User: Which surface of acylphosphatase does this 77-residue minibinder cover?

Target: MNESHKSKGLHLMGEPEELKSVHIVVKGKVQAVGFRYFTWQTANVYRISGWVRNRIDGSVEIAAEGEKSDIHQFVKTIKKGSPFSRISNVSIYEYSEPRNYTQFEIRNSD

Starting binder: SFDWLDGLPLEEQEETLKNLVVQLKELLKKMRKLHKSNKISGEMKEAIKDEIEGLEAYKEESKEEIEVVEALIEAEQ

Predicted complex (target, then binder):
């Protein structure tokens, strides 16, 4: 058997490689433009757990947890934004421990 | 507001706004379907409703801005 196929088995089946949990704050024209829905859809694509909500200061706050590679793709997609949003800043903080979310939710504003 | 368009020629502003309205209509259709599905929690259902209301207002503002930009284009002819 080809040894290269052995090394890729985990990635192909979507098995966890490394769990990562991050907190993201997105600033710009990001409220009332469908950004929370966009975030929820993106989370479903990359199998991310957590939540998204609007902050009173006009920013969007995201908690995201998943495999390291999925989190990287999720963040990359969030940074591109939707055609309805205009992102001015993305701040990302990594938690030292898993938060153990079970699904991804859109929450009401603050 | 649409200050983010100010650097574009008026015709490009119009095209950008028209594309935005089309995309907003498509997104609203999907979100209304999700809202009606009853596959989501009551809290999420309320959040989706709030998002729909914001997008509807943004769509209407965009349509009004198209009218302004079109008037400006006509005035330049």
């Amino acid at each position: 058997m080809n040894e290269s196929h052995k090394s890729k088995g985990l990635h192909l089946m979507g098995e966890p490689e490394e769990l990562k949990s991050v907190h993201i704050v997105v600033k710009g024209k990001v409220q009332a433009v469908g950004f929370r829905y966009f975030t929820w859809q993106t989370a479903n694509v990359y199998r991310i757990s957590g939540w998204v909500r609007n902050r009173i200061d006009g920013s969007v706050e995201i908690a995201a947890e998943g495999e390291k590679s999925d989190i990287h793709q999720f963040v990359k997609t969030i940074k591109k934004g939707s055609p309805f949003s205009r992102i001015s800043n993305v701040s990302i903080y990594e938690y030292s421990e898993p938060r153990n979310y079970t699904q991804f939710e859109i929450r009401n504003s603050d | 507001s649409f200050d983010w368009l100010d650097g574009l020629p008026l015709e490009e502003q119009e095209e950008t706004l028209k594309n935005l309205v089309v995309q907003l209509k498509e997104l609203l259709k999907k979100m209304r379907k999700l809202h009606k599905s009853n596959k989501i929690s009551g809290e999420m259902k309320e959040a989706i409703k709030d998002e729909i209301e914001g997008l509807e207002a943004y769509k209407e503002e965009s349509k009004e801005e198209i009218e302004v930009v079109e008037a400006l284009i006509e005035a330049e002819q």

Reply: Its two helices cover the target loop at Val33 and Gly34, the helix bearing Arg36, Tyr37 and Trp40, a loop presenting Phe84, and the stretch from Ile106 to Asn108. All structures and binding effects here are computed, not measured. Each variant is compared with the template, the best design so far.

User: Binder Met31, in the first helix, rests against target Tyr37. Can I order Met31Tyr without worrying about losing binding?

Reply: No, binding is predicted to drop. The tyrosine hydrogen-bonds to the backbone of target Tyr37 and reaches Ile106, but the binder shifts, and its Leu24 and Leu27 leave target Phe84. The rigid ring may fit only at its neighbours' expense.

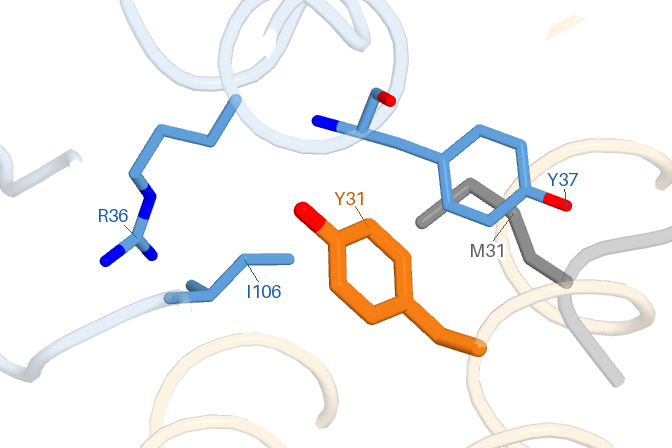
Met31Tyr beside target Arg36, Tyr37 and Ile106, with the old side chain gray, the new one orange and target residues blue. Only one of the repeated predictions is pictured each time, with dashes for its possible hydrogen bonds; the text goes by what most predictions agree on, which may be fewer bonds.

User: Binder Leu20, also in the first helix, touches target Phe84. Does Leu20Trp make the binder stick better?

Reply: No, predicted binding stays roughly where it was. Tryptophan spans target Pro83 and Phe84, but the extra coverage seems to add little.

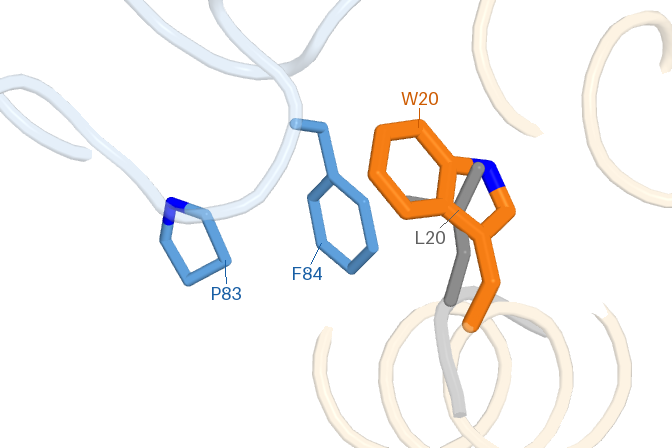
Leu20Trp with target Pro83 and Phe84.

User: Leu20Val shrinks that same leucine beside target Phe84. Tag the variant: better, worse or tie.

Reply: A predicted tie. Valine still reaches target Phe84, although binder Tyr58 loses touch with target Val33. On this template, the position appears to accept both small and large hydrophobic side chains.

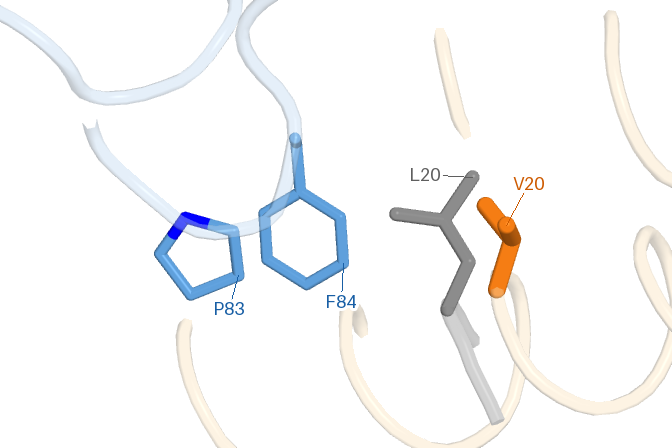
Leu20Val with target Pro83 and Phe84.

User: One turn along, binder Gln23 also lies against target Phe84. How would you characterise the impact of Gln23Leu on the bound state?

Reply: The modelled bound state is about as stable as before. Leucine keeps the contact, suggesting that the amide is dispensable. The starting design remains the template.

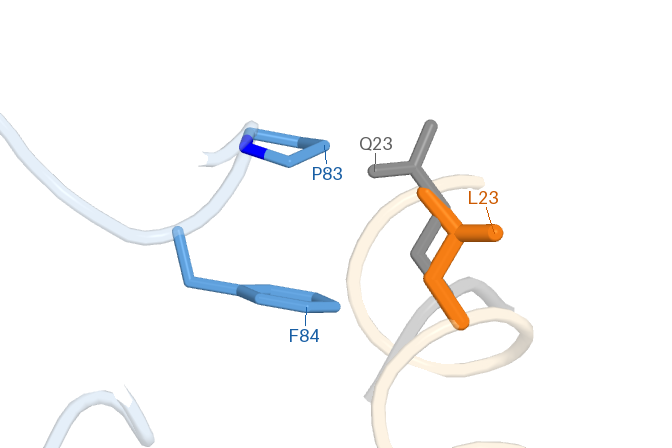
Gln23Leu near target Pro83 and Phe84.

User: In the binder's second helix, Glu46 grazes target Asn108, and Asp50 grazes target Arg36 and Asn108. Do Glu46Ser and Asp50Glu together weaken or strengthen the grip?

Reply: They strengthen the predicted grip, and both enter the template. Ser46 hydrogen-bonds to target Asn108, while Glu50 forms a salt bridge with target Arg36 and a hydrogen bond to Ser109. Binder Ile48 also meets target Ile106. Glutamate's longer reach may help, but this variant cannot apportion the credit.

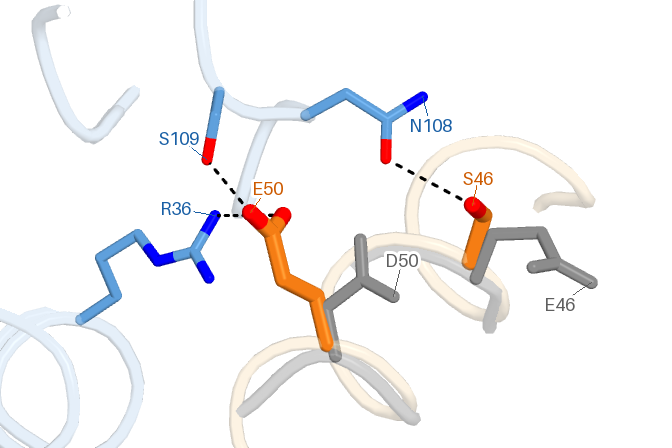
Glu46Ser and Asp50Glu with target Arg36, Asn108 and Ser109.

User: Binder Leu55, in the second helix, covers target Val33 and Gly34. Can I order Leu55His without losing binding?

Reply: No, binding is expected to fall. Histidine touches target Val33 and Phe84 and hydrogen-bonds to the Gly34 backbone. That bond may not repay the cost of stripping water from a polar ring in a greasy patch.

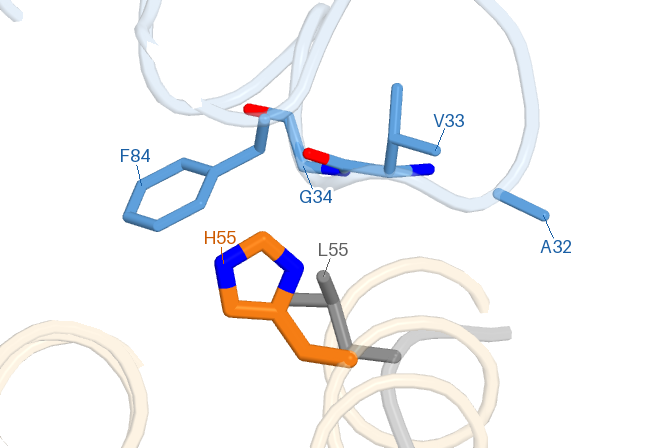
Leu55His among target Ala32, Val33, Gly34 and Phe84.

User: Binder Glu51, in the same helix, sits against target Gly34, forms a salt bridge with Arg36 and hydrogen-bonds to the backbone of Phe35 and Arg36. Does Glu51Leu make the binder stick better?

Reply: No, it makes predicted binding worse. Leucine touches target Gly34, Tyr37 and Phe84, but the pose shifts, pulling binder Trp4 off target Arg86, and binder Leu20 and Gln23 off Phe84. The carboxylate probably positions the binder through bonds that a hydrocarbon cannot make.

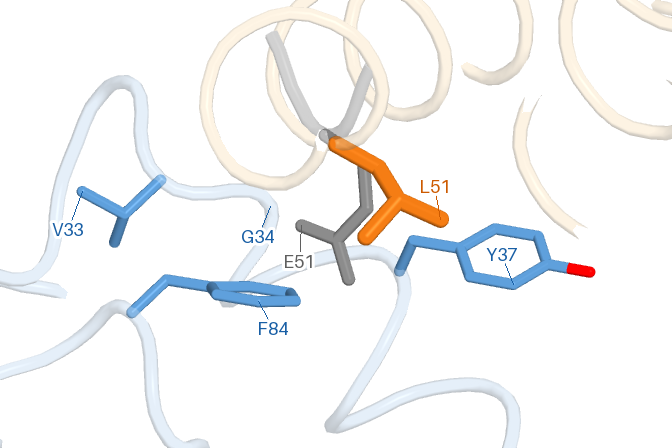
Glu51Leu with target Val33, Gly34, Tyr37 and Phe84, the old binder overlaid on the new pose.

User: Binder Ile48 touches target Ile106, and binder Glu51 pairs with target Arg36. Is Ile48Lys with Glu51Arg better, worse or a tie?

Reply: Far worse in the prediction. No reliable bound arrangement emerges, so new contacts cannot be described. Added positive charge near target Arg36 could be repulsive, and a hydrophobic side chain is lost too. Either mutation, or both, could be responsible.

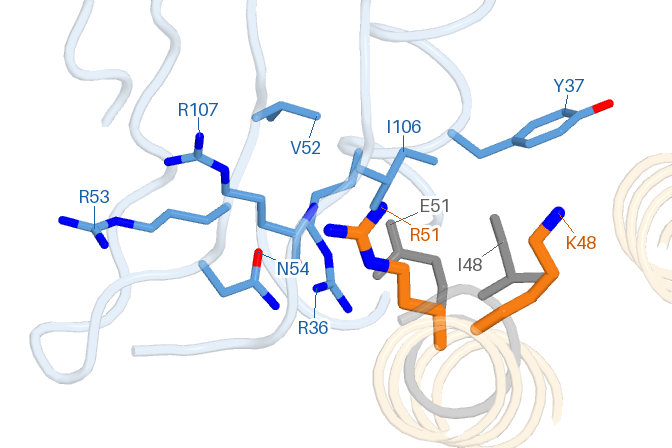
Ile48Lys and Glu51Arg overlaid on the earlier pose, with target residues including Arg36, Tyr37, Arg53, Ile106 and Arg107.

User: In the binder's second helix, Glu43 leans on target Arg107, and Glu50 bonds to target Arg36 and Ser109. How do Glu43Leu and Glu50His affect the bound state?

Reply: It is predicted to be destabilised. Leu43 finds no lasting partner, and His50 offers target Arg36 a hydrogen bond in place of the salt bridge. Binder Ala47 loses its bond to target Asn108, and binder Ile48 leaves target Ile106. Removing two acids beside arginines plausibly hurts, though their effects are not separated.

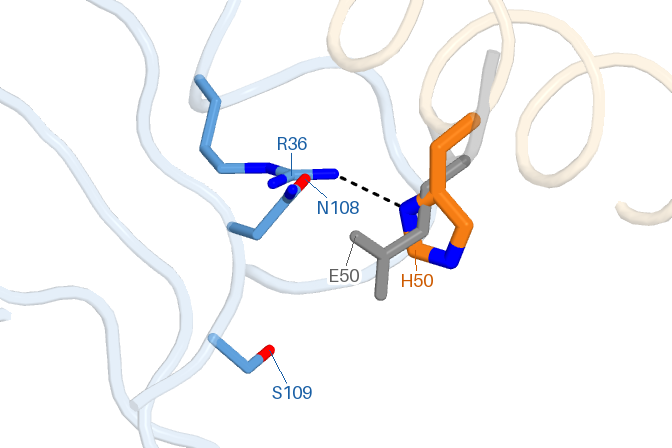
Glu50His with target Arg36, Asn108 and Ser109.

User: Trp4, in the binder's opening loop, lies against target Arg86. Does Trp4Tyr weaken or strengthen the grip?

Reply: Neither, the computed grip is essentially unchanged. Tyrosine keeps the contact, presumably because either aromatic face can sit against arginine. The template retains Trp4.

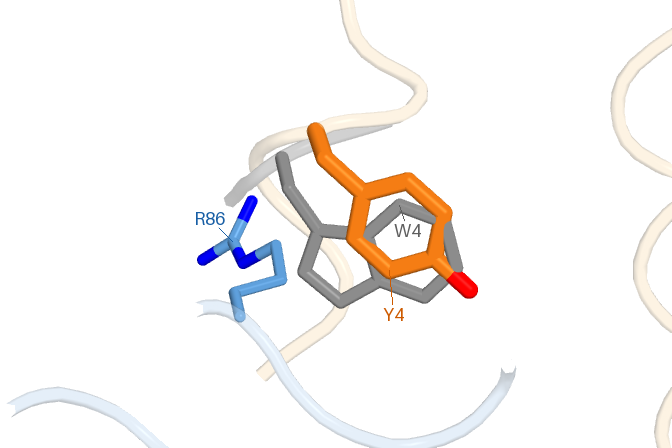
Trp4Tyr beside target Arg86.

User: Binder Leu24, in the first helix, contacts target Phe84. Can I order Leu24Ser without losing binding?

Reply: Yes, predicted binding improves greatly, and Ser24 joins the template. Serine still touches target Phe84. Binder Leu20 and Gln23 now reach target Pro83, and binder Leu55 trades target Gly34 for Phe84, although binder Glu51 loses its bond to the target's Arg36 backbone. The smaller side chain may let the Phe84 loop settle more snugly against both helices.

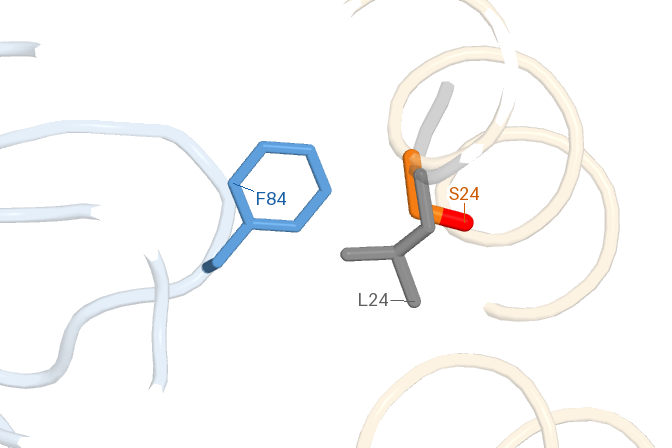
Leu24Ser beside target Phe84.

User: Binder Ser46 hydrogen-bonds to target Asn108. Does Ser46Ala make the binder stick better?

Reply: No, modelled binding stays about level. Alanine lacks the hydroxyl and only brushes Asn108, so that hydrogen bond seems to contribute little.

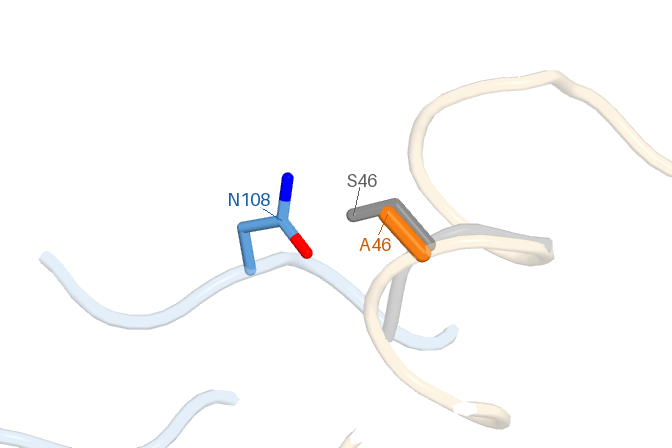
Ser46Ala beside target Asn108.

User: Binder Leu55 now touches target Val33 and Phe84. Tag Leu55Phe as better, worse or tie.

Reply: The prediction is a tie. Phenylalanine keeps both partners. Taken with the histidine variant, this suggests that hydrophobic character matters more here than exact shape.

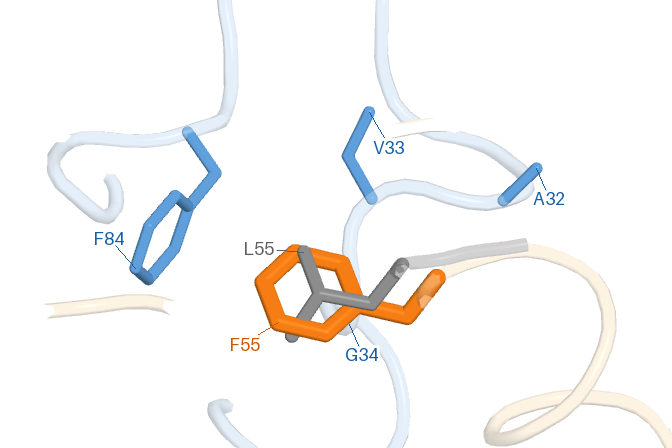
Leu55Phe among target Ala32, Val33, Gly34 and Phe84.

User: The template still has Ser46 bonded to target Asn108. What does Ser46Asp do to the bound state?

Reply: Its predicted stability is essentially unaltered. Aspartate makes only glancing contact with Asn108, while binder Ile48 gains target Tyr37. As with alanine, binder Glu51 swaps a backbone bond from target Phe35 to Arg36. Position 46 looks tolerant of short side chains.

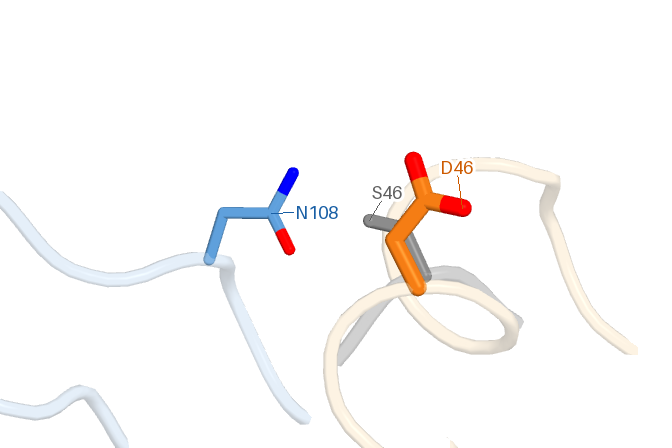
Ser46Asp beside target Asn108.

User: Binder Leu20 now rests on target Pro83 and Phe84. Does Leu20Phe weaken or strengthen the grip?

Reply: It weakens the predicted grip. Phenylalanine touches the same residues, so the contacts do not explain the loss. Bulk alone is a doubtful explanation, since tryptophan is tolerated, albeit on the starting template.

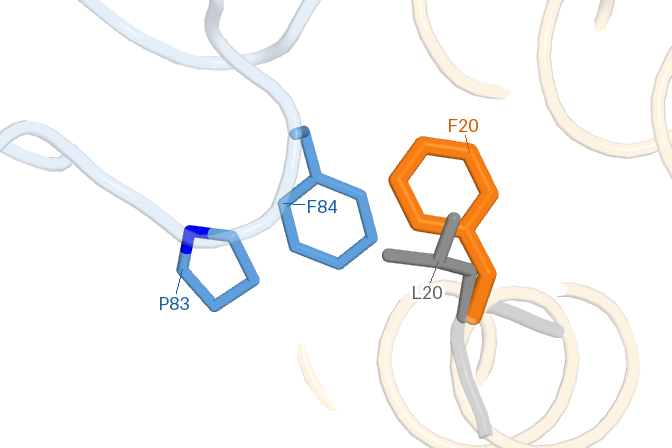
Leu20Phe with target Pro83 and Phe84.

User: Ser1, at the binder's tip, skims target Lys29, and Lys30, in its first helix, skims target Tyr37 and Gln41. Can I order Ser1Thr with Lys30Glu without losing binding?

Reply: Yes, binding is expected to hold steady. Thr1 has no persistent contact, while Glu30 hydrogen-bonds to target Tyr37 and Gln41. Those bonds may merely replace bonds to water. Neither mutation is carried forward.

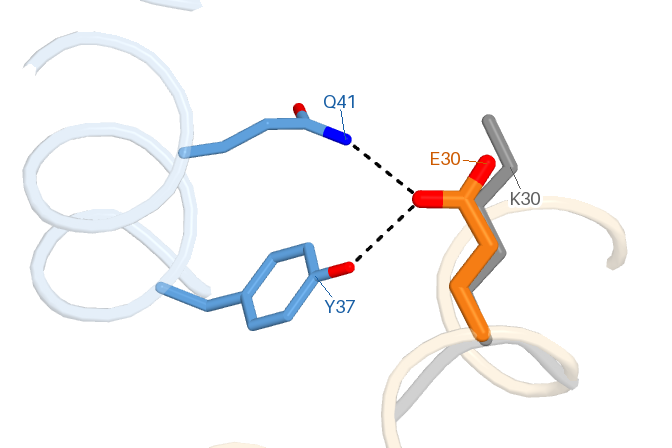
Lys30Glu with target Tyr37 and Gln41.

User: Binder Trp4 touches target Arg86, while binder Glu51 engages target Arg36 and, in this template, the backbone of Gly34 and Phe35. Do Trp4Asp and Glu51Asp make the binder stick better?

Reply: No, they make computed binding worse. Asp4 adds a salt bridge with target Arg86, and Asp51 keeps the one with Arg36 but loses the backbone bonds. Aspartate may be too short to reach that backbone, though losing the aromatic ring at position 4 could also matter.

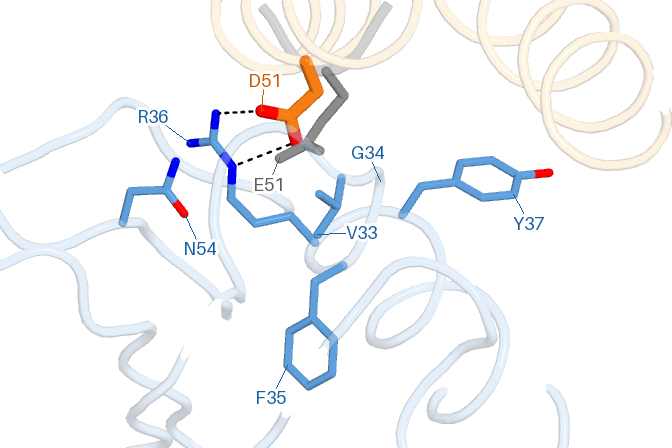
Glu51Asp with target Val33, Gly34, Phe35, Arg36, Tyr37 and Asn54.

User: Binder Leu27, in the first helix, contacts target Tyr37 and Phe84. Is Leu27Gln better, worse or a tie?

Reply: Better, by prediction, so Gln27 enters the template. It keeps both aromatic contacts and adds a hydrogen bond to target Gln41. Binder Glu51 also gains bonds to the target backbone at Arg36 and Tyr37 while releasing the one at Gly34. Glutamine probably suits this border because its stem can lie against the rings while its amide reaches a polar partner.

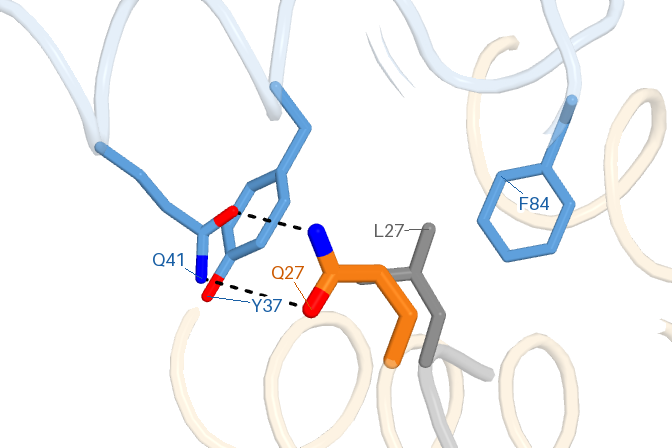
Leu27Gln with target Tyr37, Gln41 and Phe84.

User: Which design ranks best overall?

Reply: The one carrying Leu24Ser, Leu27Gln, Glu46Ser and Asp50Glu. Its interface is confidently modelled, and it is predicted to bind far better than the start.

Final binder: SFDWLDGLPLEEQEETLKNLVVQSKEQLKKMRKLHKSNKISGEMKSAIKEEIEGLEAYKEESKEEIEVVEALIEAEQ

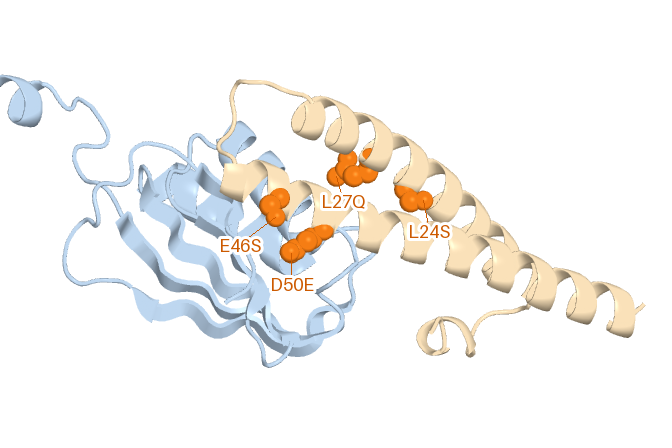
The whole final complex, with the target pale blue, the binder pale orange and side chains that differ from the start as orange spheres.

User: What does this target want from a binder?

Reply: The predictions favor acidic side chains facing target Arg36. Binder Glu51 appears central, with the charge to pair with the arginine and the length to reach the backbone at the start of the target helix. Binder Glu50 adds a salt bridge, although its contribution is never isolated.

Around target Pro83 and Phe84, they favor a small serine at binder position 24, leucine at 20, and leucine or phenylalanine at 55. Glutamine at binder position 27 links the aromatic patch to target Gln41. Binder Met31, Leu34 and Met44 supply hydrophobic cover for target Tyr37, Trp40 and Ile106. Binder position 4 accepts tryptophan or tyrosine, and position 46 accepts serine, alanine or aspartate.

The predictions argue against replacing binder Glu51, trading away the acids near the target's arginines, or bringing positive charge toward Arg36. They also disfavor tyrosine at binder position 31, histidine at 55 and phenylalanine at 20. An added hydrogen bond is most promising where the surrounding hydrophobic fit survives.